# An antibody Fv against an iron-only hydrogenase system regulator

The target is the iron-only hydrogenase system regulator from Marinilabilia, possibly a single domain of it.

Target sequence: MAKINEHIIGIHVEDRFDEAQQVQEILTRYGCSIKTRLGLHNTNGNNCSQGGIIILQLIPDNEKAQLLINAMKKLEGVEVKEMVF

Starting Fv, numbered sequentially along each chain: VH: DVQLQESGPSLVKPSQTLSLTCSVTGDSKSKRFWSWIRKFPGNRLEYMGYVNNSRYPYYNPSLKSRISITRDTSKNQYYLDLNSVTTEDTATYYCANITLKYWGQGTLVTVSA VL: DIVLTQSPATLSVTPGNSVSLSCRASQSVSFMLHWYQQKSHESPRLLIKYGKTLASGIPSRFRGRGRGTRFRLSINSVETEDFGMYFCQQALGESDTFGGGTKLEIK

Computed backbone of the complex, before any changes:
Amino acid sequence: MAKINEHIIGIHVEDRFDEAQQVQEILTRYGCSIKTRLGLHNTNGNNCSQGGIIILQLIPDNEKAQLLINAMKKLEGVEVKEMVF
Amino acid sequence: DVQLQESGPSLVKPSQTLSLTCSVTGDSKSKRFWSWIRKFPGNRLEYMGYVNNSRYPYYNPSLKSRISITRDTSKNQYYLDLNSVTTEDTATYYCANITLKYWGQGTLVTVSA
Amino acid sequence: DIVLTQSPATLSVTPGNSVSLSCRASQSVSFMLHWYQQKSHESPRLLIKYGKTLASGIPSRFRGRGRGTRFRLSINSVETEDFGMYFCQQALGESDTFGGGTKLEIK
């Protein structure tokens, strides 16, 4: 049985601000399951966009990390991809 | 537009495995995830679980030892297997997407000797 | 598991009147609560998502409100097509759960 040593997810958020607020609320609720957070966004013009990609390093084999993923997948306009090592 | 249809036997004997198929049409994106839900007599709904592109399907803990949800991407089909059924598993079974926006028509499965 | 308690179990109403249905969660589900309508021999139909957002194609006489543990679904000026079962569903906990339903029937 392969052991999960690293659990990394990518969260793609469409450029609609309503989904970004919902994503932030979920991140805050499950913040204790997040080891590292990195945001990737476009910085064209005068405003920083909240849309784009968020990369999370999660605690591996963690129940709250899985709840975070489940909640994100249930948001319209949000796509989640996972990498496990 | 996405359409879902459940298929499988309408009668299953106790101790057998209930096996259902969800056929999906109109989905141009293979990244969608599909759930199974059942409705008991008396209008109680139970979320059974889902399968996704990761290797970690989710199953309702109350069914965890008996349930398997799998997919065949070449056929755009998703499968429910529920082992060791009893009369308490008599219900209408639905497939739906993970956000429960698109639902199949439902199929009644009766578990009876 | 998060238990959703719907009240009343049955609500009788004359078409044209307004009604309000309640869903109470045993612990906070934040905004992750949805409402469904199910008529006899039909699949559930999504009405309200995220506590208050009207789903596509749903008439504006439906309104959702609430957050946390207390949610309500209102139907302004009930029409004959509105009779049937109404369910709340939470999508935050370890497993999605549904309320027991409210039957809306003609008086």

All structures and binding outcomes here are computed, and none has been measured.

## Around the target's K73 and K74

The first candidate, VL A91S, ranks worse than the starting design. In CDR-L3, the alanine rests against target K74, but with serine the model cannot place the Fv reliably. A hydroxyl may fit poorly in this spot, though there are no new contacts to confirm that. The starting design remains the current lead.

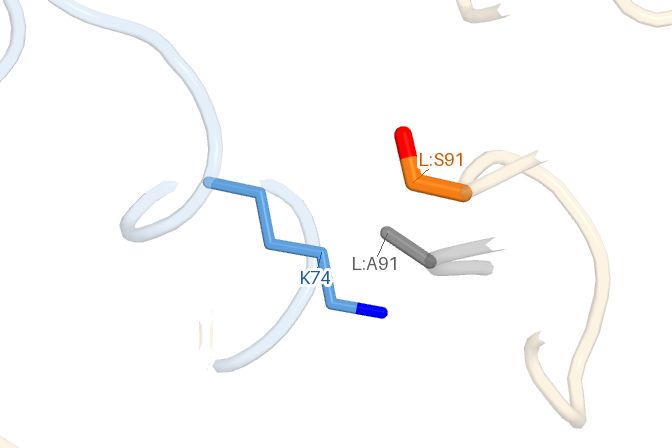
VL A91S beside target K74, with the old side chain in gray, the new one in orange and the target in blue. The close-ups each come from a single predicted structure, whose polar contacts are dashed; only those that persist from model to model count as bonds in the text.

VH F33I is predicted to bind more tightly and becomes the current lead. Both the phenylalanine and the isoleucine at this CDR-H1 position lie against target K73. Lysine offers a hydrocarbon stem beneath its charged tip, and the smaller, branched side chain may fit it better, although the contacts alone do not explain the gain.

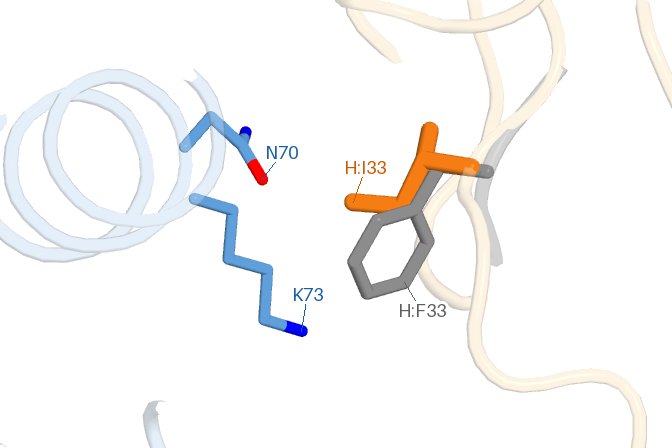
VH F33I with target N70 and K73, the old binder laid onto the new pose.

With VH K101R, the prediction hardly moves. Lysine and arginine at this CDR-H3 position each only graze target E76, so exchanging one positive group for another probably has little to act on. The lysine stays.

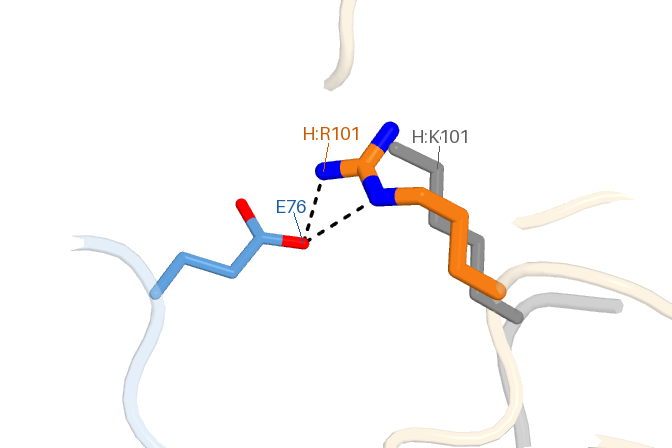
VH K101R near target E76.

VL A91G ranks level with the current lead and is not adopted. The alanine now makes only a glancing contact with target K74, as does the glycine. Taken with the serine result, this suggests that the methyl group is dispensable, while a larger, polar group is unwelcome.

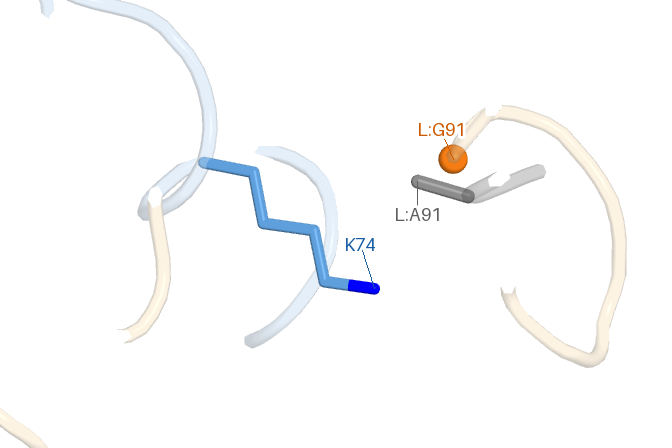
VL A91G beside target K74.

The predicted effect of VH N52D is positive, and it is carried forward. In CDR-H2, the asparagine merely brushes target Q66, N70 and K73, whereas the similarly sized aspartate forms a salt bridge with K73. VH Y50 and VH I98 also settle against K73, and VL D96 against K74, while VH Y56 leaves Q66. The benefit could come from the charge pair, from this closer seating around the lysines, or from both.

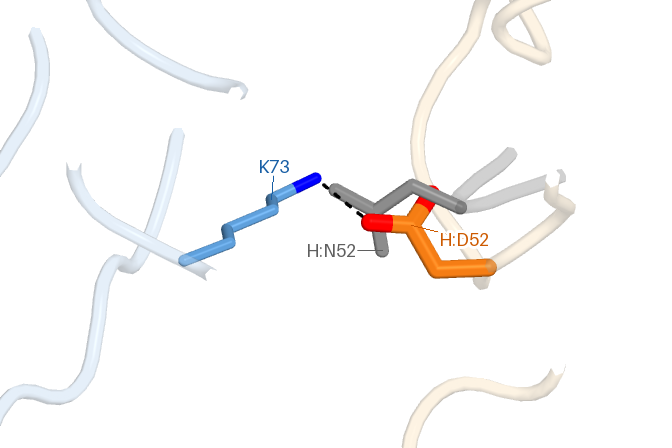
VH N52D and target K73, with the old binder superposed on the new pose.

VL D96P is far less likely to bind, by the model, and is discarded. The CDR-L3 aspartate both touches target K74 and pairs with its charge. Proline keeps the touch but cannot form the salt bridge, and VH I33 and VH Y50 lose their packing on K73. The missing charge and a more constrained loop backbone may both contribute.

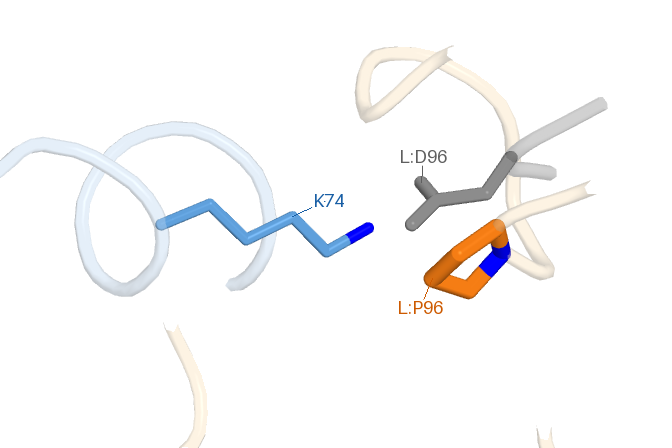
VL D96P next to target K74.

## CDR-L1 and the helix bearing Q22 and E25

VL F31A leaves predicted binding about the same. The phenylalanine spreads across target Q22, E25 and L75, while alanine scarcely reaches Q22. The ring's contacts therefore seem to add little, a reminder that touching the target need not mean holding it. The current lead keeps its phenylalanine.

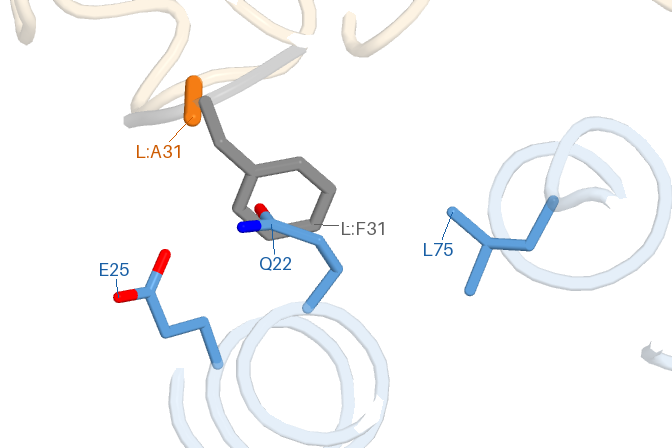
VL F31A with target Q22, E25 and L75.

## The VH loops facing N70 and K73

VH I98Y is predicted to bind more weakly, so the isoleucine stays. Both residues pack from CDR-H3 against target K73 and K74, and the tyrosine even adds a backbone hydrogen bond to K74. However, VH Y50 loses its hydrogen bond to N70 and its contact with K73, and VL E94 comes away from L67. The bulky ring probably shifts the surrounding interface at a cost that outweighs the new bond.

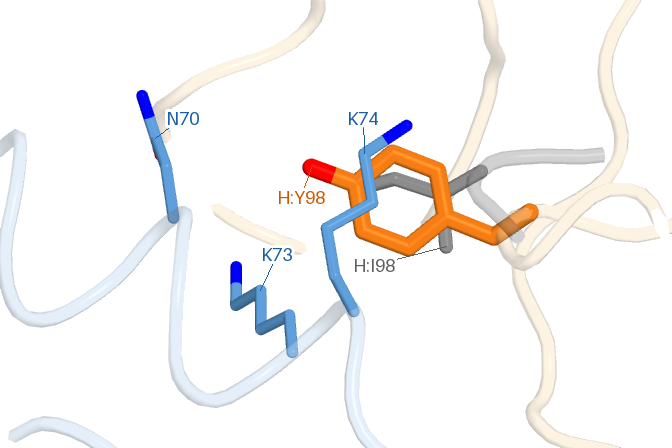
VH I98Y among target N70, K73 and K74.

VH D52Y ranks worse and is set aside. Tyrosine trades the aspartate's salt bridge with target K73 for plain packing against that lysine. Either the lost charge or the added bulk could be responsible, and this candidate cannot separate them.

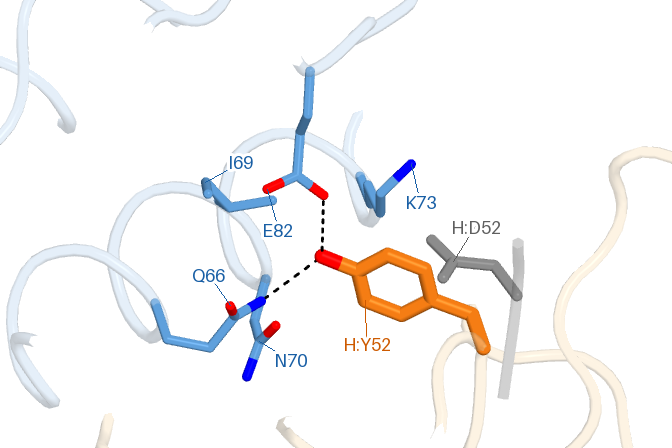
VH D52Y with target Q66, I69, N70, K73 and E82.

## The VL loops facing R29, K74 and L75

For VL G93D, the predicted effect is negative, and the glycine is retained. This CDR-L3 glycine sits at the fringe of target R29 and Y30. The aspartate only skims K74 and forms no salt bridge. Such faint contacts explain little, but the loop may need glycine's backbone freedom.

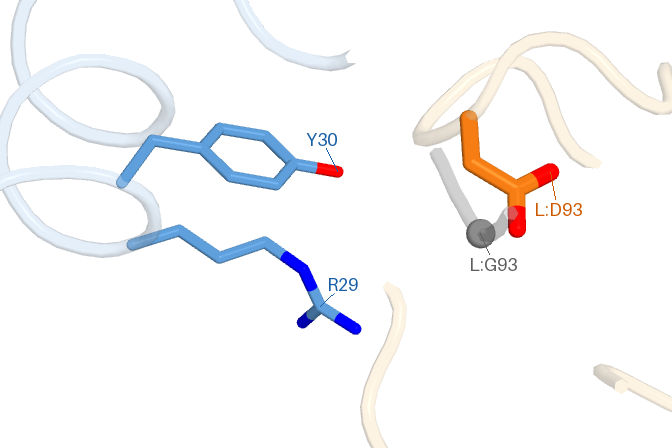
VL G93D near target R29 and Y30.

VL M32E is less likely to bind, by the model, and is dropped. The CDR-L1 methionine lies against target L75, a natural pairing of nonpolar side chains. Glutamate makes only marginal contact with Q22, K74 and L75, and VL F31 slips off E25. The replacement appears to give up hydrophobic packing without finding a firm partner for its charge.

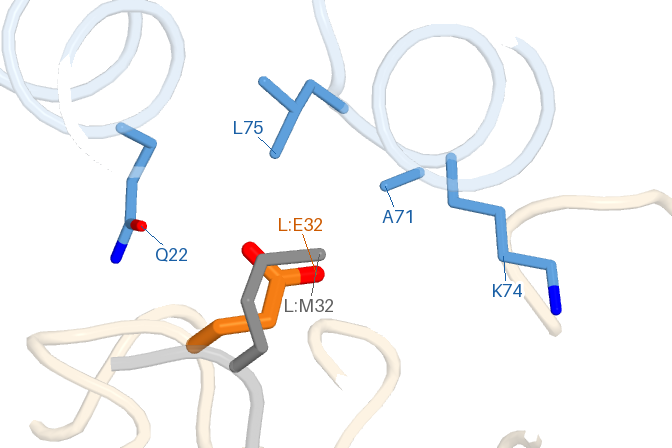
VL M32E with target Q22, A71, K74 and L75.

VL D96E ranks worse than the current lead, which keeps its aspartate. Glutamate preserves both the packing and the salt bridge with target K74, yet VH I98 loses contact with K73. The extra methylene may force the neighboring loops to adjust, which would make side-chain length important here as well as charge.

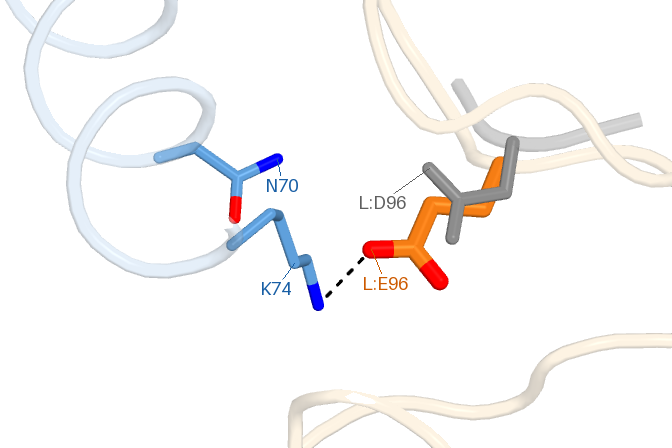
VL D96E beside target N70 and K74.

## The loops surrounding the lysine pair

VH T99V is predicted to bind more tightly and takes over as the current lead. In CDR-H3, the threonine touches target K74 and E76, while valine touches only K74. The two have nearly the same shape, with a methyl replacing a hydroxyl, so a fully nonpolar side chain probably suits the lysine's stem better.

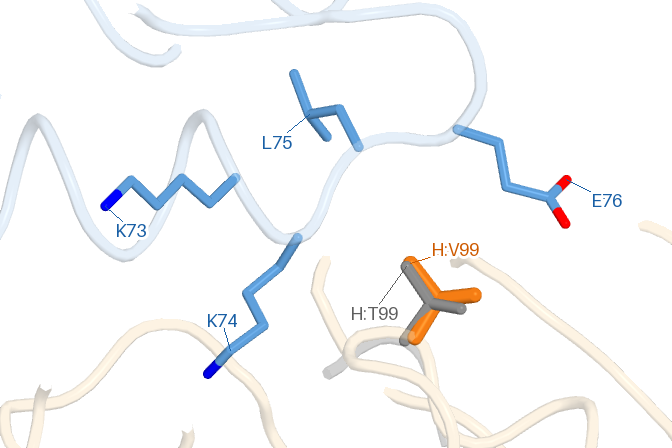
VH T99V with target K73, K74, L75 and E76.

Tried again with VH V99 in place, VL D96E ranks far worse and is not kept. Glutamate still forms the salt bridge with target K74 and adds packing there, and VH Y58 gains contact with N70. But VL F31 leaves L75, and VL Y50 loses its hydrogen bond to the K74 backbone. In both backgrounds, the longer acid seems to keep its own partner at its neighbors' expense.

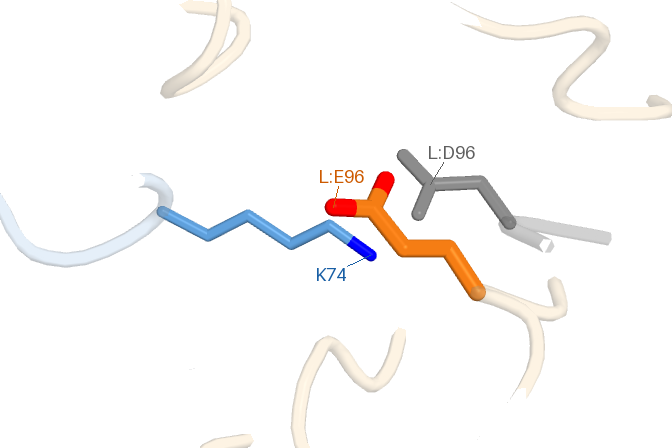
VL D96E next to target K74.

VH D52G has no clear predicted effect, so the aspartate stays. Glycine gives up the salt bridge with target K73 and makes no lasting contact of its own. That bridge thus looks dispensable, at least in this background, and is unlikely to be the whole reason aspartate outranks asparagine. The tyrosine's poorer result may owe more to bulk than to lost charge.

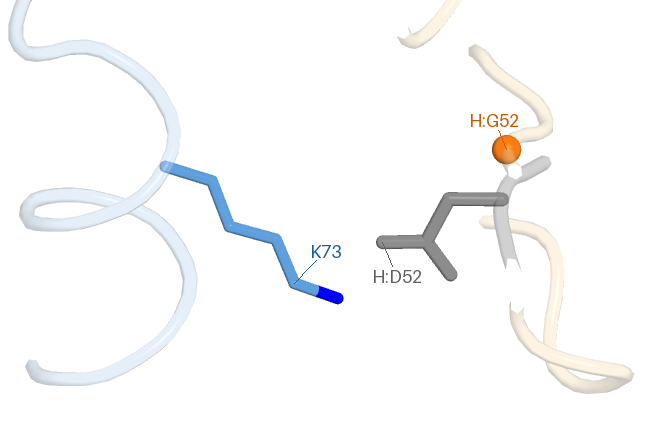
VH D52G near target K73.

## The resulting Fv

The best design carries VH F33I + N52D + T99V, with VL unchanged. It ranks far better than the starting design, and its predicted interface is moderately confident.

Final sequence: VH: DVQLQESGPSLVKPSQTLSLTCSVTGDSKSKRIWSWIRKFPGNRLEYMGYVDNSRYPYYNPSLKSRISITRDTSKNQYYLDLNSVTTEDTATYYCANIVLKYWGQGTLVTVSA VL: DIVLTQSPATLSVTPGNSVSLSCRASQSVSFMLHWYQQKSHESPRLLIKYGKTLASGIPSRFRGRGRGTRFRLSINSVETEDFGMYFCQQALGESDTFGGGTKLEIK

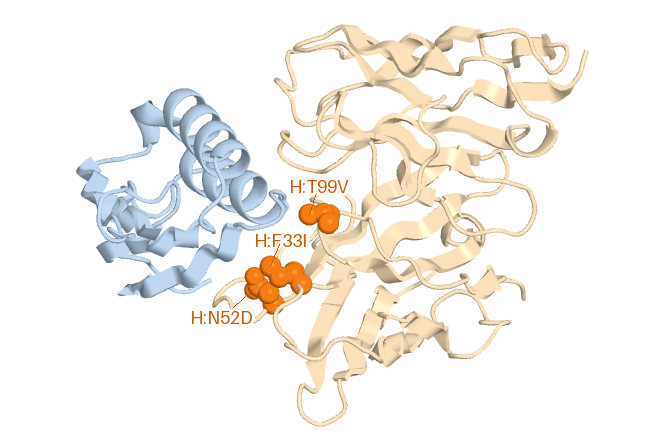
The whole final complex, with the target in pale blue, the binder in pale orange and the side chains that differ from the start as orange spheres.

## What this target wants from a binder

The predictions favor a binder built around target K73 and K74. Their stems suit compact, branched, nonpolar side chains, supplied by VH I33, I98 and V99, and aromatic rings do less well at VH 33 and 98. The charge of K74 is best met by VL D96, where neither proline nor glutamate substitutes. Near K73, VH 52 accepts aspartate or glycine, while asparagine and tyrosine rank lower.

Target L75 favors a nonpolar neighbor such as VL M32, whereas the ring of VL F31 appears optional. In CDR-L3, the model prefers alanine or glycine at VL 91 and glycine over aspartate at VL 93.

Other modelled contacts are not tested by replacement. VH Y50 hydrogen-bonds to target N70, VH S54 to K73, and VL Y50 to the backbone of K74 and E76. The framework residues VL K49 and VL R67 form salt bridges with target E76 and E25, respectively.

Overall, the predictions argue against extra bulk around the lysines, charges without a firm partner, and replacements that keep or add a local contact while dislodging those nearby.